# Reading a binder interface, one replacement at a time

One aspartate on an exposed helix gives this site its character. It sits beside a glutamate, close to a phenylalanine and a tyrosine, so a binder meets negative charge and greasy surface almost side by side. The target is a nucleotidyltransferase domain-containing protein from Prevotella, and the binder is an antibody Fv, a heavy-chain and a light-chain variable domain. Structures and outcomes alike are computed here; nobody has measured them.

Target sequence: MEARLYGSEARGDARPDSDIDLLILVDQPTVTGKDEDAIFAPLYQLELQSGVIINPLIIPKSQWGANVSPFYINVENEGVVL

Starting binder: VH: QVQLQQPGAELVKPGASVKLSCKASGYTFTNDIFNWVKQRPGQGLEWIGNVFPSDGKTNYNEKFKNKATLTVDTSSSTAYMQLSSLTSDDSAFYYCVRFGPDFSFYWGQGTLVTVSA VL: EIVMTQAAPSVPVTPGESVSISCRSSKSLVRRNGMILLNWFLQRPGQSPQLLIYRVSRRASGVPDRFSGSGSETAFTLRTSRVEAEDVGVYYCMQIGVPPFTFGSGTKLELK

The predicted pose of the binder on its target:
């Protein structure tokens, strides 16, 4: 499992009230609702504790880059592996 | 088997304070968020605030900021809410609610606070 | 503060009937990543509330599949098919996306 920061935080131009955008690349080829809950719930608890909005996006690693999009290009160019 | 144990009732006088307890068992206490919810008879539910056992941080509904104080004691796995300067408007059920790391919600049975001269 | 509105204070039902309970928010609950943190609770007579549905449409553990949830933006619906006597009580929606967390006013499901 790999996590990447993207958006304004990755670019270094985040405002103090900016969301934290996280791309989470998982090793399994499909993501079940149970898998999502196991990832999202701790991040949401961290959001509540920190006061900063955290927006997770989960994609199977095997599917990342399968269809090249402007989003894919931007994350590959600007993203920060954590 | 998450269990949240609250005393059933508290009878208190106007102007006094009361400290309500919520004893947790059946899970790891420090991985949770403890919420408190008020329910007056014939009325709906109101979120009071929450507390994080991991560091004691609190968040309050502004409506209750000067009424409630939320704390935790990790050594006894117990969350507390102190209600101050009690009036008849404070007579209600008060629930502790565990918000777990899996989007679970477990409610205690509630404590009925009755403020009466 | 996000106001949650349940327009129907009560819904009379006959056992075996299907019902829908509505909940509306004063602001969109959709986050930038599409996640919506909207829950449904049932409070049976004399009991504390119980989680039925989380994240709009996901059933909590042990909840019968006759319960379902749907909606987006500002409008949400809880449905239950083939109502049973144990389904009597007050249904609350709750948003947990933006503090202060807020509940709907409740909709009482009663046998008639």
């Amino acid at each position: 499992m790999e996590a990447r920061l993207y958006g304004s935080e990755a670019r270094g131009d985040a405002r103090p009230d900016s969301d934290i955008d996280l791309l989470i690349l998982v090793d399994q080829p499909t993501v079940t609702g149970k898998d999502e809950d196991a990832i999202f719930a701790p991040l949401y608890q961290l959001e509540l504790q920190s006061g900063v909005i955290i927006n997770p996006l989960i994609i199977p690693k095997s599917q990342w880059g399968a269809n090249v999009s402007p989003f894919y290009i931007n994350v590959e160019n600007e993203g920060v592996v954590l | 088997q998450v269990q949240l144990q609250q005393p059933g009732a508290e009878l208190v006088k106007p102007g006094a304070s009361v400290k309500l307890s919520c004893k947790a068992s059946g899970y790891t206490f420090t991985n949770d968020i403890f919420n408190w919810v008020k329910q007056r008879p014939g009325q709906g539910l109101e979120w009071i605030g929450n507390v994080f056992p991991s560091d004691g941080k609190t968040n309050y509904n502004e409506k209750f900021k000067n009424k409630a104080t939320l704390t935790v004691d990790t050594s006894s796995s117990t969350a507390y809410m102190q209600l101050s300067s009690l009036t008849s408007d404070d007579s209600a059920f008060y629930y502790c609610v565990r918000f777990g790391p899996d989007f679970s919600f477990y409610w205690g049975q509630g404590t009925l606070v009755t403020v009466s001269a | 503060e996000i106001v949650m509105t349940q327009a129907a204070p009560s819904v009379p039902v006959t056992p075996g009937e299907s019902v829908s309970i509505s909940c509306r928010s004063s602001k969109s609950l959709v986050r930038r990543n599409g996640m919506i943190l909207l829950n449904w609770f049932l409070q049976r007579p004399g009991q504390s509330p119980q989680l039925l549905i989380y994240r709009v449409s996901r059933r909590a553990s042990g909840v019968p599949d006759r319960f379902s949830g749907s909606g987006s933006e500002t409008a949400f619906t809880l449905r239950t098919s083939r109502v049973e006597a144990e389904d009597v009580g007050v249904y609350y929606c709750m948003q947990i996306g933006v503090p202060p967390f807020t509940f709907g006013s409740g909709t009482k499901l009663e046998l008639k």

Residues are counted sequentially along each chain as shown. The aspartate is Asp37 of the target and its neighbor is Glu36. In the starting model, light-chain Arg55 and Arg58 form salt bridges with both, while light-chain Tyr54 hydrogen-bonds to Asp37. Heavy-chain Phe103 packs against target Phe40 and Ala41, and several heavy-chain residues gather around target Gln45, Leu48 and Gln49. Each variant below is compared with the running best, which at first is this starting binder.

## 1. Heavy-chain D55N, light-chain I96Q

Should the binder carry heavy-chain D55N and light-chain I96Q, its affinity for the target is predicted to fall. Before the change, heavy-chain Asp55 hydrogen-bonds to target Gln49. Light-chain Ile96 packs on target Tyr44 and also reaches it with a backbone hydrogen bond. The model finds no dependable placement for the variant, so its new contacts cannot be read. Glutamine is more polar than isoleucine and may suit the tyrosine ring less well, but the two replacements are not separated. The starting binder remains the running best.

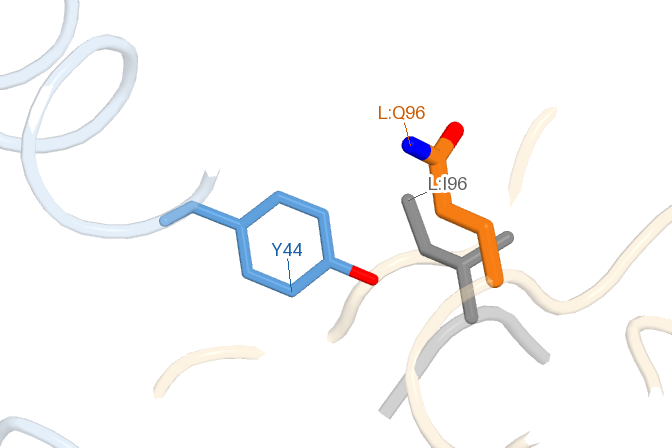
Light-chain I96Q beside target Tyr44, with the old side chain in gray, the new one in orange and the target residue in blue. The close-ups each come from a single predicted structure, whose polar contacts are dashed; only those that persist from model to model count as bonds in the text.

## 2. Heavy-chain F52L

Predicted effect on affinity of heavy-chain F52L: beneficial. Phe52 packs on target Leu48 and Gln49, and Leu52 packs on the same pair. Elsewhere, light-chain Asn33 gains packing on target Pro56. Heavy-chain Lys57 loses its hydrogen bond to the backbone of Gln49, and heavy-chain Phe99 and Gly100 lose their backbone hydrogen bonds to Gln45. The contacts do not explain the gain; they show only that leucine can fill the role of the larger ring. F52L is carried forward.

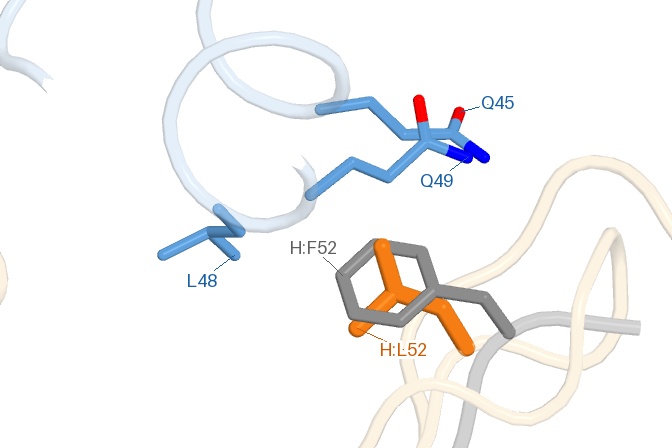
Heavy-chain F52L beside target Gln45, Leu48 and Gln49.

## 3. Heavy-chain N59S, light-chain N33D, L37T and F101E

The variant with heavy-chain N59S and light-chain N33D, L37T and F101E is predicted to engage the target far less strongly than the running best does. In the running best, heavy-chain Asn59 only grazes target Leu48. Light-chain Asn33 packs on Asn55 and Pro56, and its side chain hydrogen-bonds to the backbone of Pro56. Light-chain Leu37 packs on Tyr44, and Phe101 lightly meets Tyr44 and Leu48. No reliable pose exists for the variant. Swapping two greasy side chains for polar or charged ones near Tyr44 is a likely cost, though no single replacement can be blamed. None is kept.

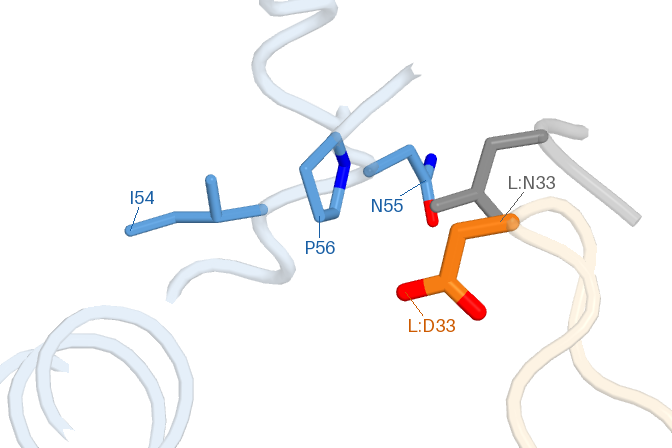
Light-chain N33D beside target Ile54, Asn55 and Pro56.

## 4. Light-chain R31Y, R32S, N33F and R55W

The binder is changed by light-chain R31Y, R32S, N33F and R55W. What follows for binding is, by prediction, a large impairment. Arg31 had formed a salt bridge with target Glu47, Arg32 with Asp19 and Asp21, and Arg55 with Glu36 and Asp37. Asn33 had held the backbone of Pro56. The changed complex cannot be placed with confidence. Three positive charges leave an acidic surface together, which probably hurts, but their shares cannot be told apart. The running best is unchanged.

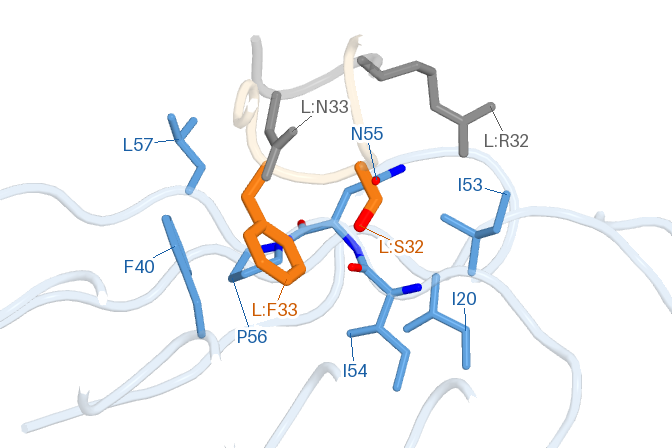
Light-chain N33F and R32S, laid onto the earlier design's pose, near target Ile20, Phe40, Ile53, Ile54, Asn55, Pro56 and Leu57.

## 5. Heavy-chain S54A

Should the binder carry heavy-chain S54A, its affinity for the target is predicted to hold steady. Ser54 hydrogen-bonds to target Gln49; Ala54 has no side-chain group for that bond and makes only slight contact with the same residue. The inference is that this hydrogen bond adds little to the predicted binding. With nothing gained, the running best keeps Ser54.

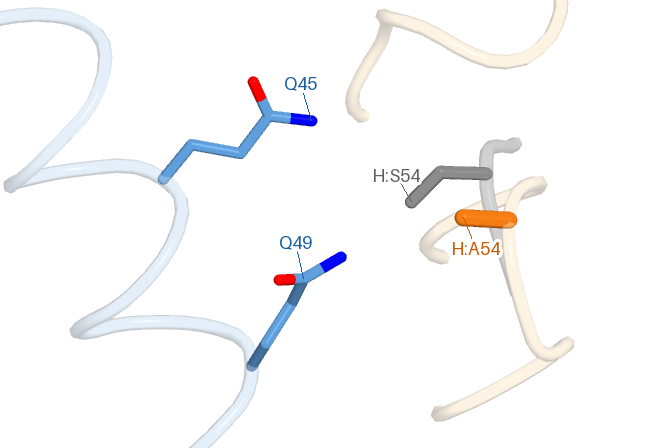
Heavy-chain S54A beside target Gln45 and Gln49.

## 6. Heavy-chain L52R, D55G and N59L, light-chain Y54F

Predicted effect on affinity of heavy-chain L52R, D55G and N59L with light-chain Y54F: strongly detrimental. Heavy-chain Leu52 had packed on target Leu48 and Gln49, while Asp55 and Asn59 made only slight contacts, with Gln49 and Leu48 respectively. Light-chain Tyr54 had both packed on Asp37 and hydrogen-bonded to it. The variant has no trustworthy pose. Phenylalanine lacks the hydroxyl that tyrosine offers Asp37, a plausible part of the loss, but four replacements are mixed here. All are set aside.

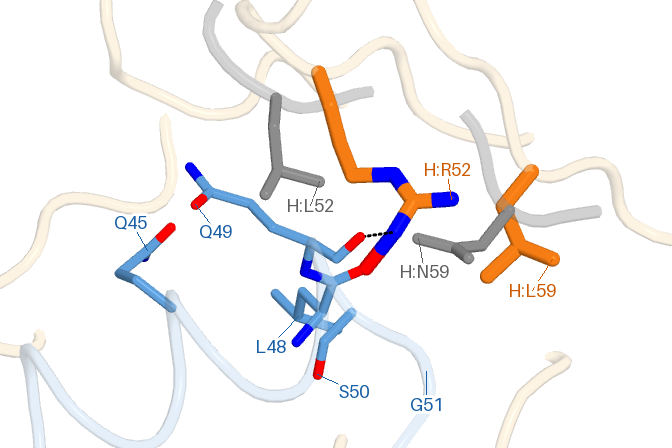
Heavy-chain L52R and N59L near target Gln45, Leu48, Gln49, Ser50 and Gly51.

## 7. Heavy-chain N59R and P101D

The variant with heavy-chain N59R and P101D is predicted to engage the target more strongly than the running best does. Asn59 had touched Leu48 lightly; Arg59 touches Leu48 and Gly51, still lightly. Pro101 had brushed Asp37 and Ala41, whereas Asp101 packs on Gln45. Heavy-chain Phe99 and Gly100 regain backbone hydrogen bonds to Gln45, and light-chain Arg58 regains its salt bridge with Asp37. In exchange, Leu52 no longer packs on Leu48, Ser54 loses its hydrogen bond to Gln49, and Lys57 loses its packing there. A polar side chain beside polar Gln45 may help, but the pair is not separated. Both replacements are carried forward.

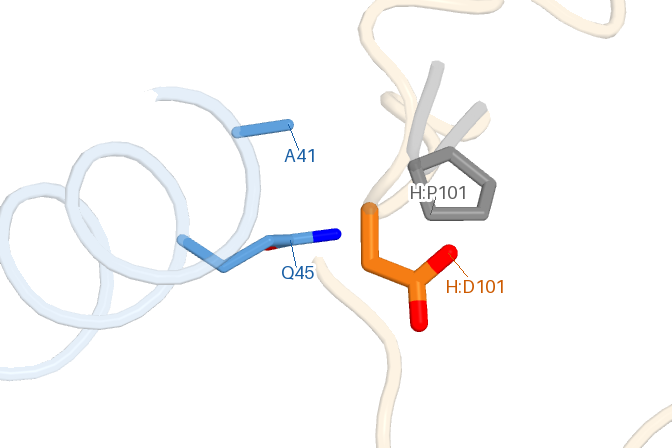
Heavy-chain P101D beside target Ala41 and Gln45.

## 8. Light-chain I96Q

The binder is changed by light-chain I96Q alone. What follows for binding is, by prediction, a large impairment. Gln96 still packs on target Tyr44 and keeps the backbone hydrogen bond, as Ile96 did. What disappears lies on the other chain: the backbone hydrogen bonds from heavy-chain Phe99 and Gly100 to Gln45. A polar side chain is probably a poorer partner for the aromatic ring, although the local contacts alone do not account for so large a drop. Ile96 stays in the running best.

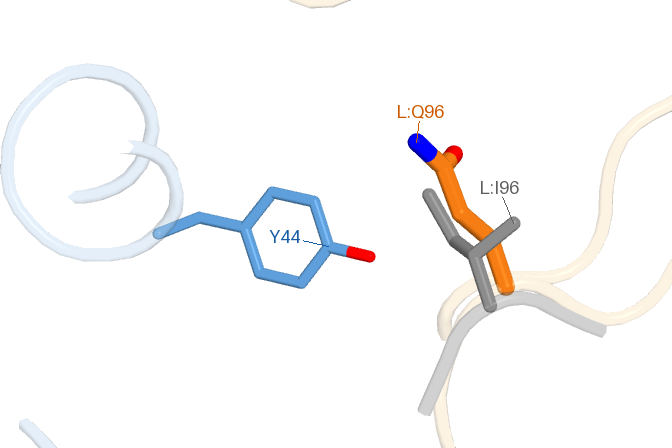
Light-chain I96Q beside target Tyr44.

## 9. Heavy-chain G100N and D101E, light-chain R58A and F101Y

Should the binder carry heavy-chain G100N and D101E with light-chain R58A and F101Y, its affinity for the target is predicted to fall sharply. Heavy-chain Gly100 gives up its backbone hydrogen bond to Gln45, and Glu101 merely grazes Ala41 where Asp101 had packed on Gln45. Light-chain Arg58 had packed on Gly33 and paired with Asp37; Ala58 does neither. Light-chain Tyr101 keeps only a faint contact with Leu48, where Phe101 had packed. Heavy-chain Asn31 gains a backbone hydrogen bond to Gln45. Losing the charge opposite Asp37 is a likely contributor, not a proven one. The running best stands.

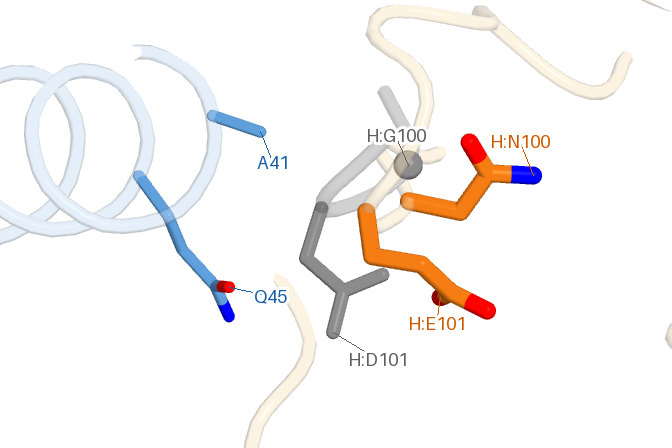
Heavy-chain D101E and G100N beside target Ala41 and Gln45.

## 10. Light-chain G34M and F101H

Predicted effect on affinity of light-chain G34M and F101H: detrimental. Neither Gly34 nor Met34 makes a steady contact with the target in these models. Phe101 packs on target Leu48, while His101 touches Leu48 and Tyr44 only lightly. Histidine is more polar than phenylalanine and so may suit leucine less, but the pairing leaves the share of each replacement open. Neither is kept.

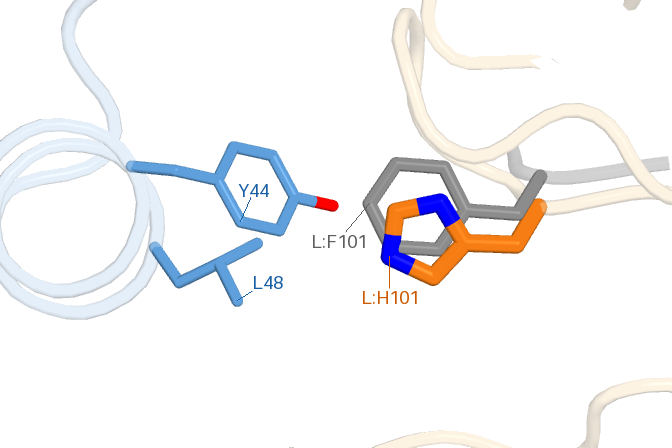
Light-chain F101H beside target Tyr44 and Leu48.

## 11. Heavy-chain L52D and F103D, light-chain R32E and Y54F

The variant with heavy-chain L52D and F103D and light-chain R32E and Y54F is predicted to engage the target far less strongly than the running best does. Heavy-chain Phe103 had packed on Asp37, Phe40, Ala41 and Tyr44, and Leu52 on Gln49. Light-chain Arg32 had paired with Asp19 and Asp21, and Tyr54 had hydrogen-bonded to Asp37. No confident placement is available for the variant. Three new acids facing an acidic target probably cause repulsion, though the blame cannot be divided. The running best is unchanged.

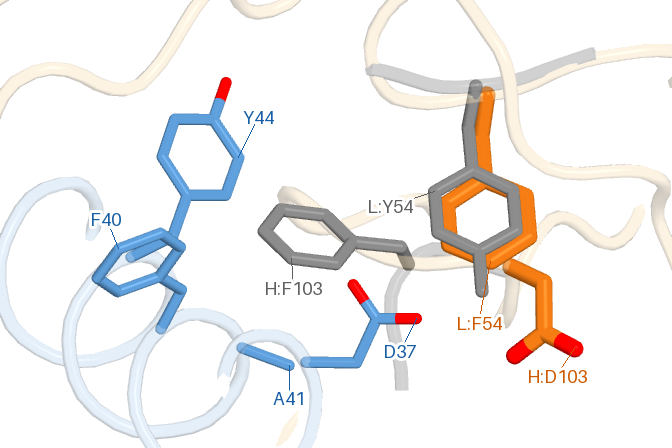
Heavy-chain F103D and light-chain Y54F, laid onto the earlier design's pose, near target Asp37, Phe40, Ala41 and Tyr44.

## 12. Heavy-chain R59T and D101S, light-chain R31V and Y54R

The binder is changed by heavy-chain R59T and D101S and light-chain R31V and Y54R. What follows for binding is, by prediction, a large impairment. Heavy-chain Arg59 had made slight contacts with Leu48 and Gly51, and Asp101 had packed on Gln45. Light-chain Arg31 had paired with Glu47, and Tyr54 had held Asp37. The variant's pose is too uncertain to interpret. Charge alone does not explain the result, since Y54R brings a positive group toward Asp37. All four replacements are dropped.

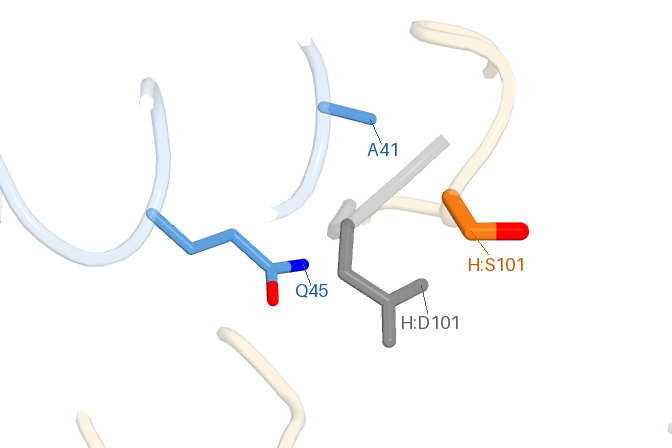
Heavy-chain D101S beside target Ala41 and Gln45.

## 13. Heavy-chain D32A, L52I, R59P and F99S

Should the binder carry heavy-chain D32A, L52I, R59P and F99S, its affinity for the target is predicted to fall. Ala32 touches Gln45 as lightly as Asp32 did, and Ile52 packs on both Leu48 and Gln49, where Leu52 had packed on Gln49 alone. Pro59 loses the slight contacts of Arg59. Phe99 had packed on Leu48 and hydrogen-bonded through its backbone to Gln45; Ser99 does neither steadily. Gly100's backbone hydrogen bond and Asp101's packing, both on Gln45, also vanish. The loss of aromatic bulk at position 99 is a reasonable suspect, but it is not isolated. The running best remains.

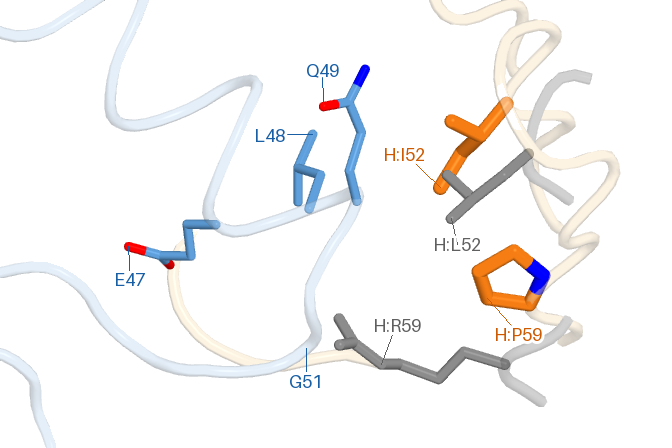
Heavy-chain L52I and R59P near target Glu47, Leu48, Gln49 and Gly51.

## 14. Light-chain R31F, N33K, G34M and V98L

Predicted effect on affinity of light-chain R31F, N33K, G34M and V98L: beneficial. Arg31 had paired with Glu47; Phe31 instead makes a backbone hydrogen bond to Asn55, and light-chain Arg32 takes over the salt bridge with Glu47, giving up its own with Asp19. Asn33 had held the backbone of Pro56, whereas Lys33 pairs with Asp21 and still packs on Asn55. Gly34 had no steady contact, but Met34 packs on Phe40, Leu57 and Ile58 and shares a backbone hydrogen bond with Pro56. Leu98 adds a faint touch on Ile53. Greasy methionine among greasy neighbors is a plausible source of the gain, though the four are untested singly. All four are carried forward.

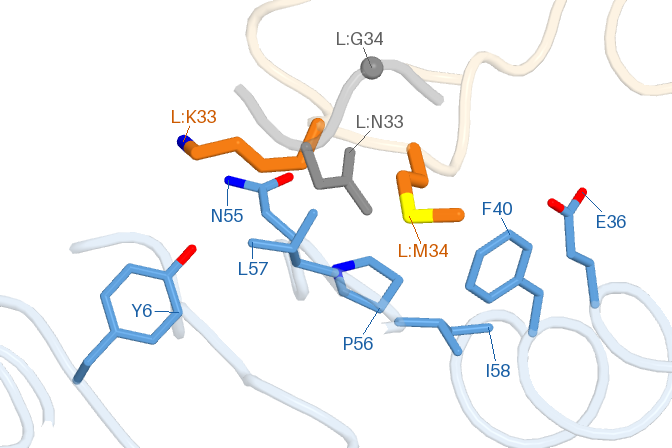
Light-chain N33K and G34M near target Tyr6, Glu36, Phe40, Asn55, Pro56, Leu57 and Ile58.

## 15. Heavy-chain N31Q, light-chain R32S, R55K and F101L

The variant with heavy-chain N31Q and light-chain R32S, R55K and F101L is predicted to engage the target far less strongly than the running best does. Light-chain Arg32 had paired with Glu47, packed on Ile53, and hydrogen-bonded to Asn55 and the backbone of Ile54. Arg55 had paired with Glu36 and Asp37 while packing on Phe40. Heavy-chain Asn31 and light-chain Phe101 had made only slight contacts. The variant has no dependable pose. Serine cannot replace arginine's charge opposite Glu47, a probable cost within an unresolved mixture. The running best stays as it was.

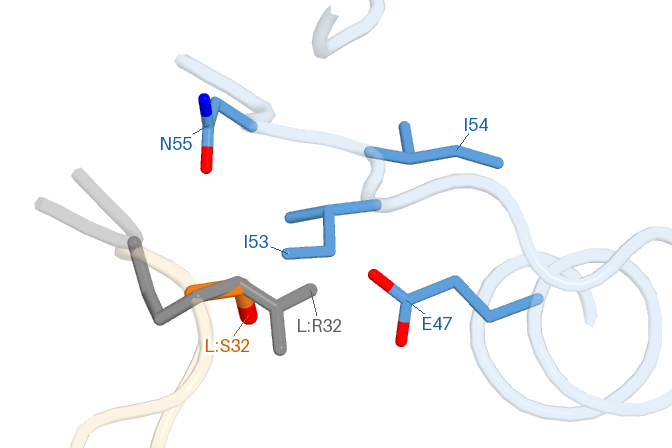
Light-chain R32S near target Glu47, Ile53, Ile54 and Asn55.

## The overall best

The variant from section 14 finishes as the overall best, and it is predicted to bind far more strongly than the starting binder. It carries heavy-chain F52L, N59R and P101D and light-chain R31F, N33K, G34M and V98L.

Final binder: VH: QVQLQQPGAELVKPGASVKLSCKASGYTFTNDIFNWVKQRPGQGLEWIGNVLPSDGKTRYNEKFKNKATLTVDTSSSTAYMQLSSLTSDDSAFYYCVRFGDDFSFYWGQGTLVTVSA VL: EIVMTQAAPSVPVTPGESVSISCRSSKSLVFRKMMILLNWFLQRPGQSPQLLIYRVSRRASGVPDRFSGSGSETAFTLRTSRVEAEDVGVYYCMQIGLPPFTFGSGTKLELK

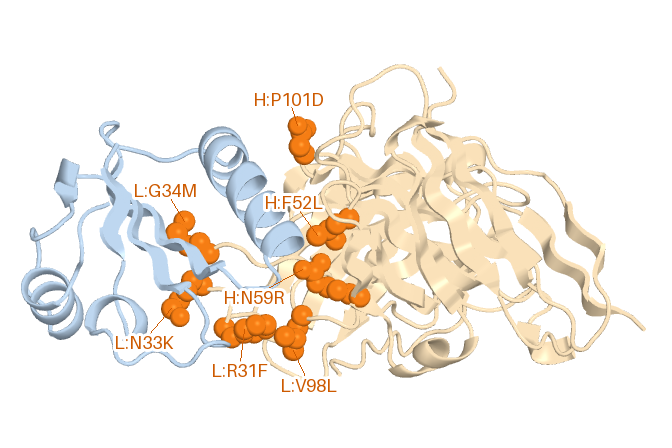
The whole final complex, with the target in pale blue, the binder in pale orange and the side chains that differ from the start as orange spheres.

## What this target wants from a binder

The predictions favor a positively charged light chain against the target's acids. Arg55 and Arg58 face Glu36 and Asp37, Arg32 faces Glu47, and Lys33 faces Asp21. Every variant that removes Arg32, Arg55 or Arg58 fares far worse, always alongside other replacements. Position 31 is more forgiving: phenylalanine appears in the overall best, though tyrosine and valine sit in losing mixtures. Tyr54 is best left alone, since both phenylalanine and arginine there accompany large losses.

Around Tyr44, Phe40 and Leu48, the predictions favor greasy side chains. The clearest case is light-chain Ile96, where glutamine alone is strongly unfavorable. Light-chain Phe101 also looks worth keeping, as four different substitutes all appear in losing mixtures. Met34 seems useful when it can reach Phe40, Leu57 and Ile58, but it also appears in a losing variant where it touches nothing.

On the heavy chain, leucine at position 52 is predicted to beat phenylalanine in a direct comparison, while charged substitutes there appear only in poor mixtures. Phe103 is a sensible aromatic to keep, and Asp101 suits the surroundings of Gln45 better, as far as mixed variants can show, than glutamate or serine. Ser54 can become alanine at no predicted cost. Above all, avoid placing new acids opposite the target's acidic residues, and avoid polar side chains against Tyr44.